The binder covered a patch of loops and short stretches of strand on its target, a catechol 2,3-dioxygenase-like enzyme of the lactoylglutathione lyase family. This surface mixed prolines and other hydrophobic residues with histidines and acidic side chains.

The target sequence: MTSTDSRPAFGGFHHVAVTASDVETSVAWYQRVFGMDRLPPRFPHHGPDAKGYATVLVEPETGMCLAVEHHPDNDGVPADELRCGVDHIAFAMVSRDAMDSWASWLDSLGIAHSGVVDATDPAPYSALVFRDPDNVQLELFHMDQG

The starting design, an 80-residue helical minibinder: GRPLSPHFMISLAQYLAVLAGGSDNEVIAELMKREGVPDSLDGFIDWLREQLKSDDITDDERALFEFLLKKSEERRRAQQ

Predicted starting complex, target first:
């Protein structure tokens, strides 16, 4: 009898994938905003009937991996967090000062955002919300760790 | 041999961040150790050059290795 009484180990998120109505637009946007490197290969979807592919971006300092998914049958309807699914993607900020720097960075790119919102309930944190080209909600997040 | 899996190719790209000190991803580091990929930036650069000498690699693998070699050399220069 093997000892499998508990959940096996895993390594957390390997990557996140977003569907894009126009892959090249979204890839360029994520490269501009986050400084991500586009990996040269396309990564075809699995299966003999699959018609799409992923373009994979890796942020070179953190190793953060984002796949931008092409589905030929995509209907072009923007993301809407009122539908069940992923509500948003949050990115960790190393400091509260980084939140202000990022707000200025997004301003310099002409990207609309909420501004930095500071909250204290139930604990101190800062957040800034903006949208990718298909309206996927993105969040910058910082919480003091004491 | 066999072509590398898509997931391994992606993990090689993430490994550069581990080698440069920006990521502490244990799962990727353990995978690379098991697969015999060196655990230093200098070693990784040499490993990539050796892979590029092979005539068994696919066009996609060649493109990835050339990209990673360029990025790795840039990182090494930035750390000097």

Every structure and binding outcome described here came from computation, not from experiment. Each trial edited the parent sequence, meaning the best design so far, and was compared with it.

In trial 1, with G22Y and R75M in place, the binder was predicted to bind worse. Its new tyrosine rested against target E61, and binder L64 gained contact with target P41. Methionine still touched target P60 but could not make arginine's hydrogen bond to that residue's backbone, a loss that may have outweighed the added packing.

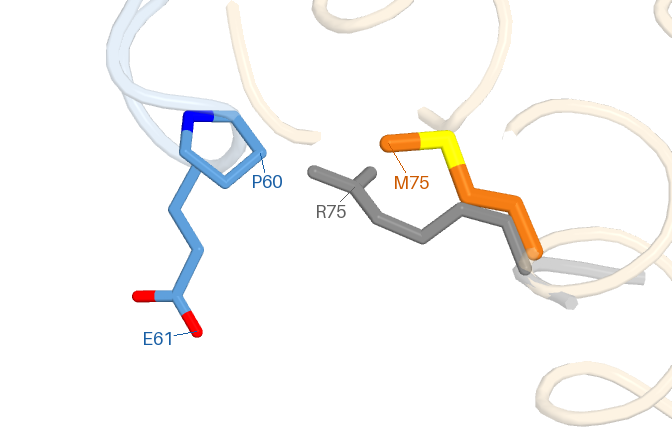
R75M is shown near target P60 and E61, with the old side chain gray, the new one orange and target residues blue. Each close-up shows one of several predicted models, with close polar atoms joined by dashes; the description keeps to bonds found in a majority of the models.

Trial 2 tested P6Y, S40D and R75K, and the computed call was neutral. Tyrosine kept proline's contact with target F43 and added P44. Lysine traded the backbone hydrogen bond for a salt bridge to target E61, while binder position 40 made no lasting contact. The parent sequence stayed as it was.

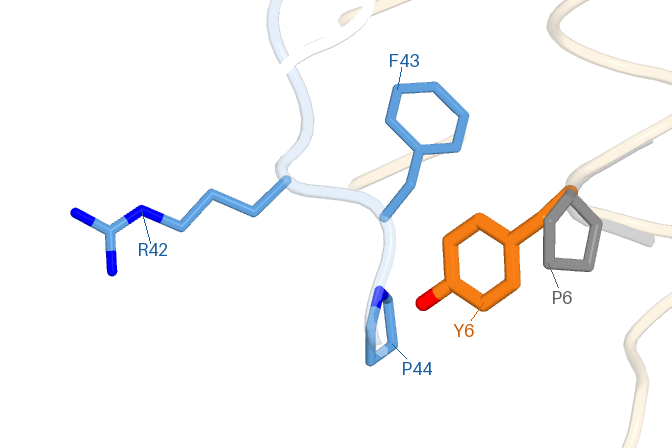
P6Y is shown beside target R42, F43 and P44.

Introduced in trial 3, A17R and R75M were a large setback for predicted binding. The binder could not be placed reliably, so no new contacts could be read. Its small A17 had grazed target residues P60 to G63, where arginine may not have had room.

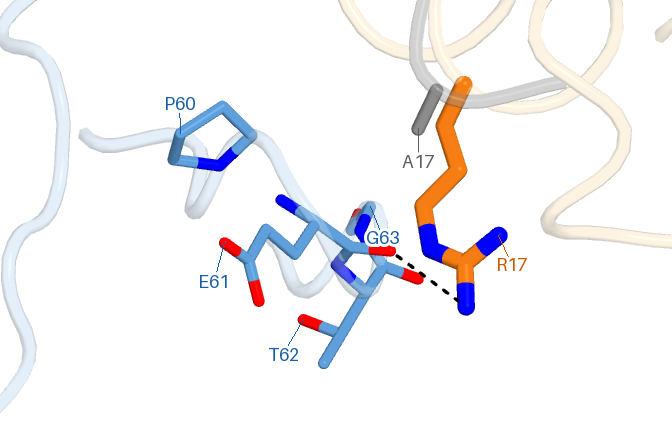
A17R is shown with target P60, E61, T62 and G63.

The trial 4 variant, with P6Y, L64M and R75K, was expected to bind more tightly and became the parent sequence. Tyrosine again covered target F43 and P44, and methionine settled against target L39, which leucine had only brushed. Lysine now packed against target P60, hydrogen-bonded to its backbone and paired with E61, although binder Q14 lost contact with target V58. Comparison with trial 2 suggested that flexible M64 helped, but the absence of S40D kept this from being a clean test.

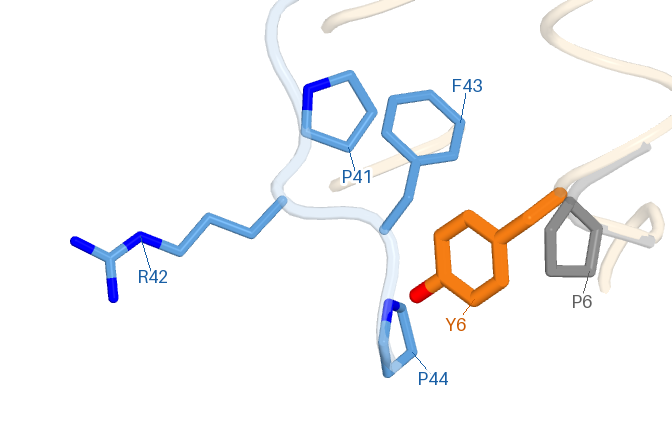
P6Y is shown with target residues P41 to P44.

For Y6V, F67T and K71Y in trial 5, binding was predicted to fall sharply, and no dependable placement emerged. In the parent sequence, F67 had lain across target D37, L39 and P40, and K71 had formed a salt bridge with target D37. Losing that charge along with the rings of binder Y6 and F67 probably removed too much support.

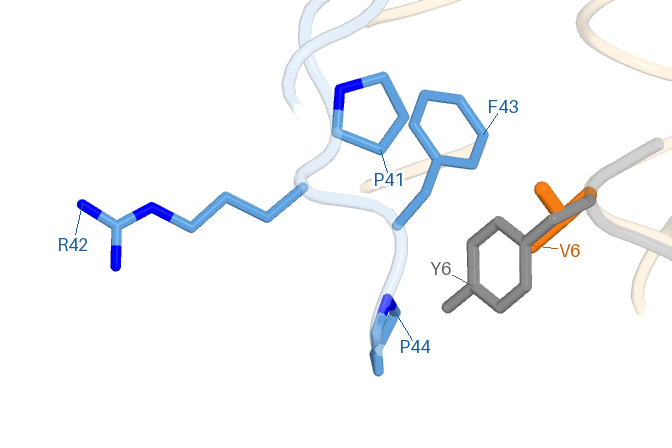
Y6V is shown with target residues P41 to P44.

With I10P and M64F in trial 6, modelled binding was far worse, and the binder's placement was uncertain. Its I10 had nestled against target F43 and V56. Proline lacks the backbone NH that a helix uses for hydrogen bonding and may have distorted helix 1, though the bulkier phenylalanine could also have contributed.

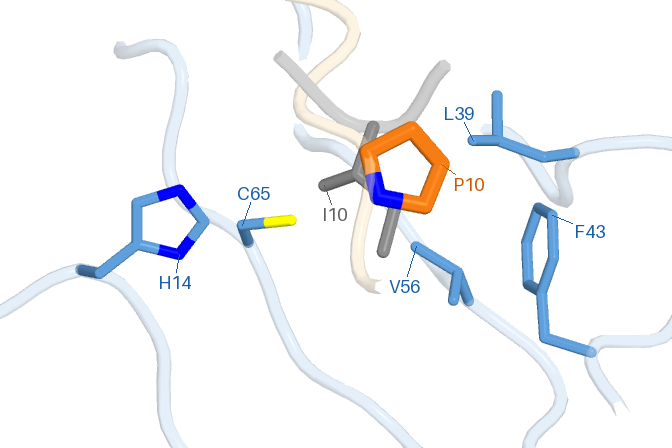
I10P is shown among target H14, L39, F43, V56 and C65.

Trial 7 evaluated I28V and K71L, and the prediction was unfavorable. Valine gave up a marginal contact with target H14, while leucine only skimmed target D37 and P60. The lost salt bridge to D37 seemed the likelier cause, since a hydrocarbon side chain offers an acid no partner.

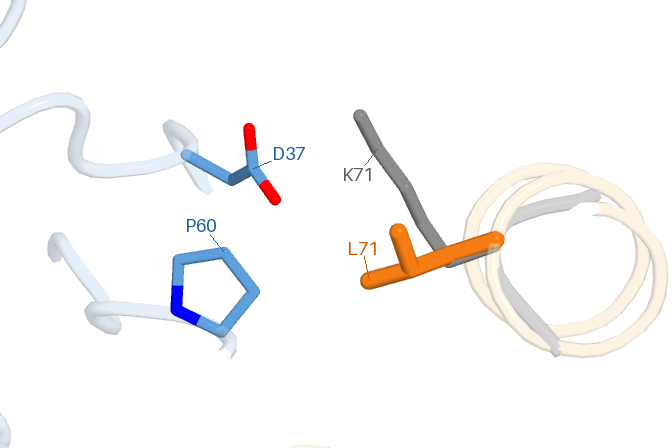
K71L is shown near target D37 and P60.

In trial 8, I10M and D46K were a predicted improvement, and both were carried forward. Methionine retained the contacts with target F43 and V56 and also reached H15, perhaps because it is longer and unbranched. Binder position 46 stayed off the interface. Nearby, binder Q14 replaced A13 against target V58 and lost its hydrogen bonds to the backbone of target H14 and G63.

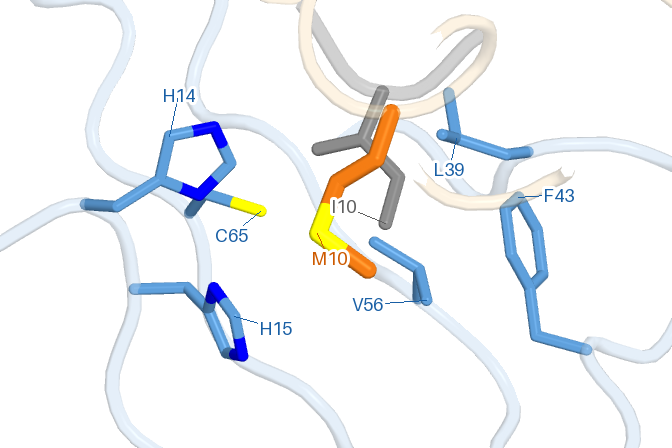
I10M is shown among target H14, H15, L39, F43, V56 and C65.

The Q14K and E66K variant of trial 9 was expected to bind about as tightly as the parent sequence and was not kept. Binder K14 hydrogen-bonded to the backbone of target H14 and G63, in place of glutamine's bond to the histidine side chain, and still touched target C65. Binder A13 took over the contact with target V58, and position 66 had no steady partner. These exchanges apparently balanced.

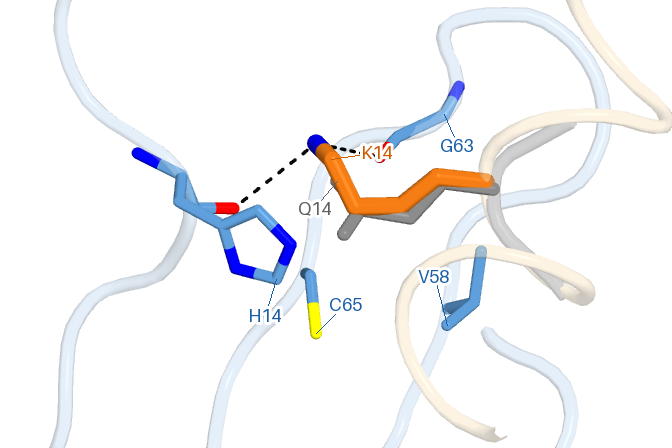
Q14K is shown with target H14, V58, G63 and C65.

For G1R and S11D in trial 10, binding was predicted to rise, and both edits entered the parent sequence. Aspartate hydrogen-bonded to target H14 as serine had, while arginine made no steady contact. Binder Y6 gained target P41, and binder A13 replaced Q14 against target V58. A carboxylate may suit histidine better than a hydroxyl does, but the contacts did not settle the cause.

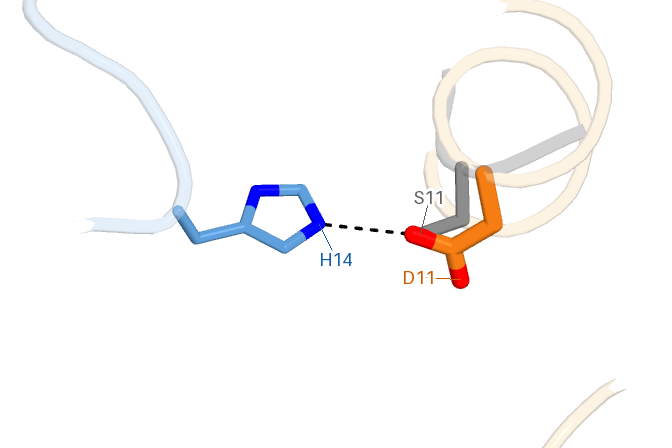
S11D is shown beside target H14.

With L4F, H7P and S23D in trial 11, the binder was predicted to bind worse. Proline removed binder H7's contact with target H46 and may have disturbed helix 1. Aspartate lost serine's light touch on target E61 and T62, possibly through repulsion between the acids. Binder position 4 had no stable contact either way.

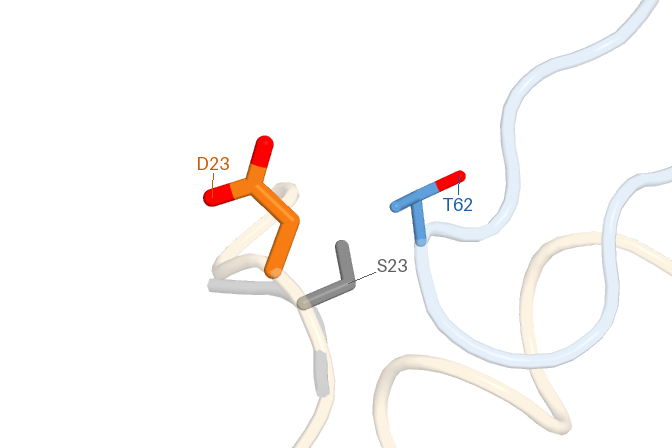
S23D is shown with target T62.

Trial 12 examined Y6W and F67W, and the computed verdict was unfavorable. Binder W6 kept target F43 and P44 but lost P41, while W67 reached only the residues phenylalanine already had. Binder K71 stopped packing against target D37, though Q14 regained a bond to the backbone of target H14. The larger rings seemed to add bulk without improving the fit.

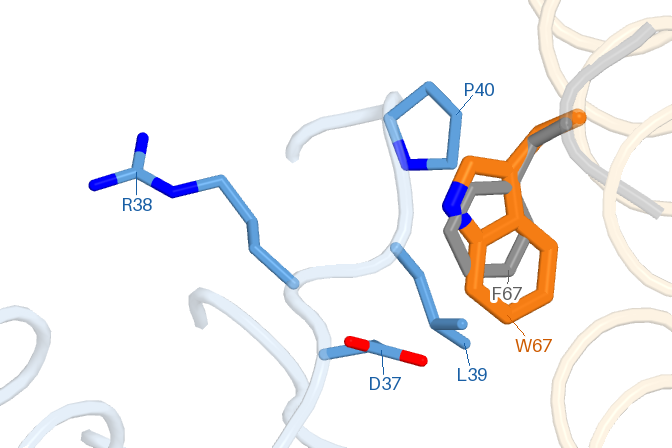
F67W is shown with target D37, R38, L39 and P40.

Introduced in trial 13, H7Q and M64Y were a setback for modelled binding. Glutamine lost the contact with target H46. Tyrosine still met target L39, but binder D60 and A63 came away from target P41 and P40, respectively, hinting that the ring held helix 4 off this loop.

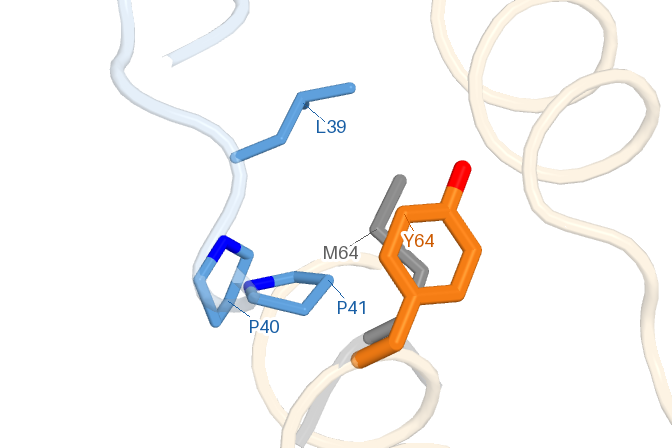
M64Y is shown beside target L39, P40 and P41.

The trial 14 variant, with Y6F, M64L and K75N, was expected to bind far more weakly. Phenylalanine lost target P41, leucine scarcely reached L39, and the short, neutral asparagine engaged neither P60 nor E61. Binder A13 also left target V58. With contacts thinning at every edited site, no single edit could be blamed.

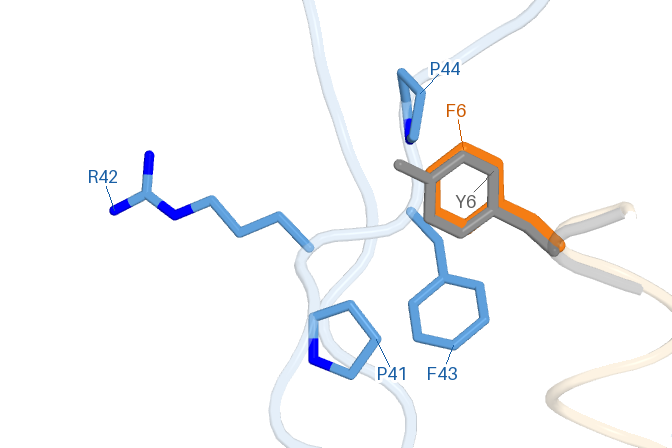
Y6F is shown with target residues P41 to P44.

For M9Y and A63P in trial 15, binding was predicted to fall steeply. Tyrosine kept target F43 and added P41, proline kept target P40, and binder D60 lost target P41. These modest shifts did not explain the size of the drop, although strain from a proline in helix 4 was one possibility.

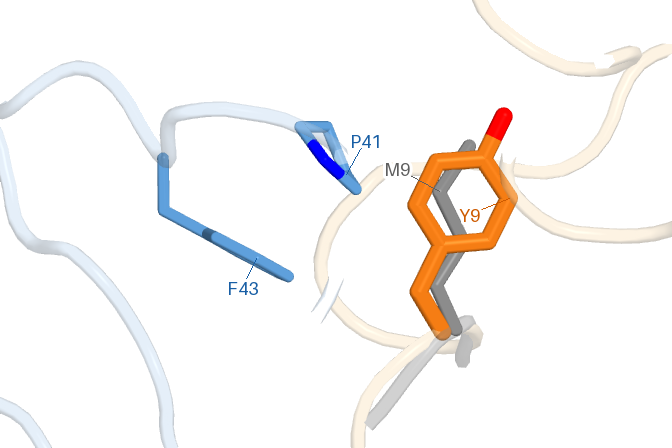
M9Y is shown beside target P41 and F43.

With Y6A, Q14R and K75T in trial 16, predicted binding was worse. Arginine added a hydrogen bond to target H14 and packing against H14 and V58, and binder A17 gained target T62. However, alanine retained only target F43, and threonine lost P60 and E61. Those losses probably outweighed the gains.

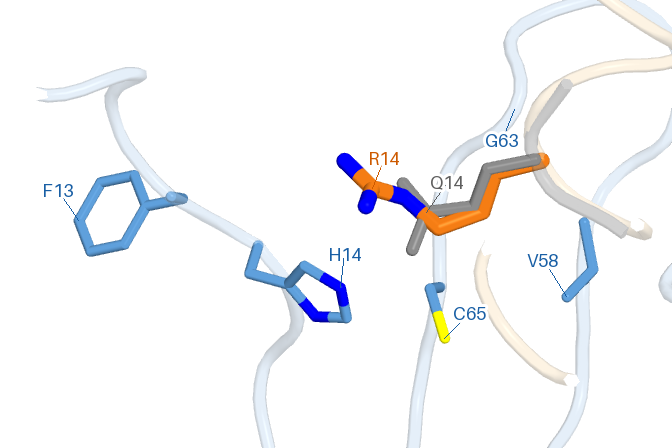
Q14R is shown among target F13, H14, V58, G63 and C65.

The best design overall came from trial 10 and carried G1R, P6Y, I10M, S11D, D46K, L64M and R75K. It was predicted to bind far better than the starting design, with a confidently modelled interface.

Its sequence: RRPLSYHFMMDLAQYLAVLAGGSDNEVIAELMKREGVPDSLDGFIKWLREQLKSDDITDDERAMFEFLLKKSEEKRRAQQ

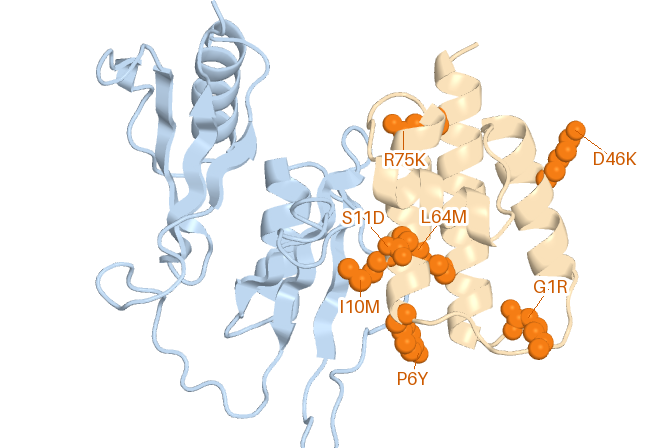
The whole final complex is shown with the target pale blue, the binder pale orange and side chains that differ from the start as orange spheres.

The predictions favored a binder that gripped this target with helices 1 and 4. On helix 1, they favored tyrosine at position 6 over target P41, F43 and P44, and flexible hydrophobic methionines at 9 and 10 around target F43. Histidine at 7 met target H46, aspartate at 11 bonded to target H14, and a small alanine at 13 fitted against target L39 and V58. Position 14, beside target C65, appeared to accept glutamine or lysine.

On helix 4, the predictions favored methionine at 64 and phenylalanine at 67 over target L39, with binder D60 and A63 against the neighboring target prolines. Long, positively charged side chains at 71 and 75 supplied partners for target D37 and E61. The changes to avoid were new prolines within the contacting helices, loss of either positive charge, replacement of binder Y6, and extra bulk at 17, 64 or 67. Because edits always came in groups, each of these preferences remained an inference.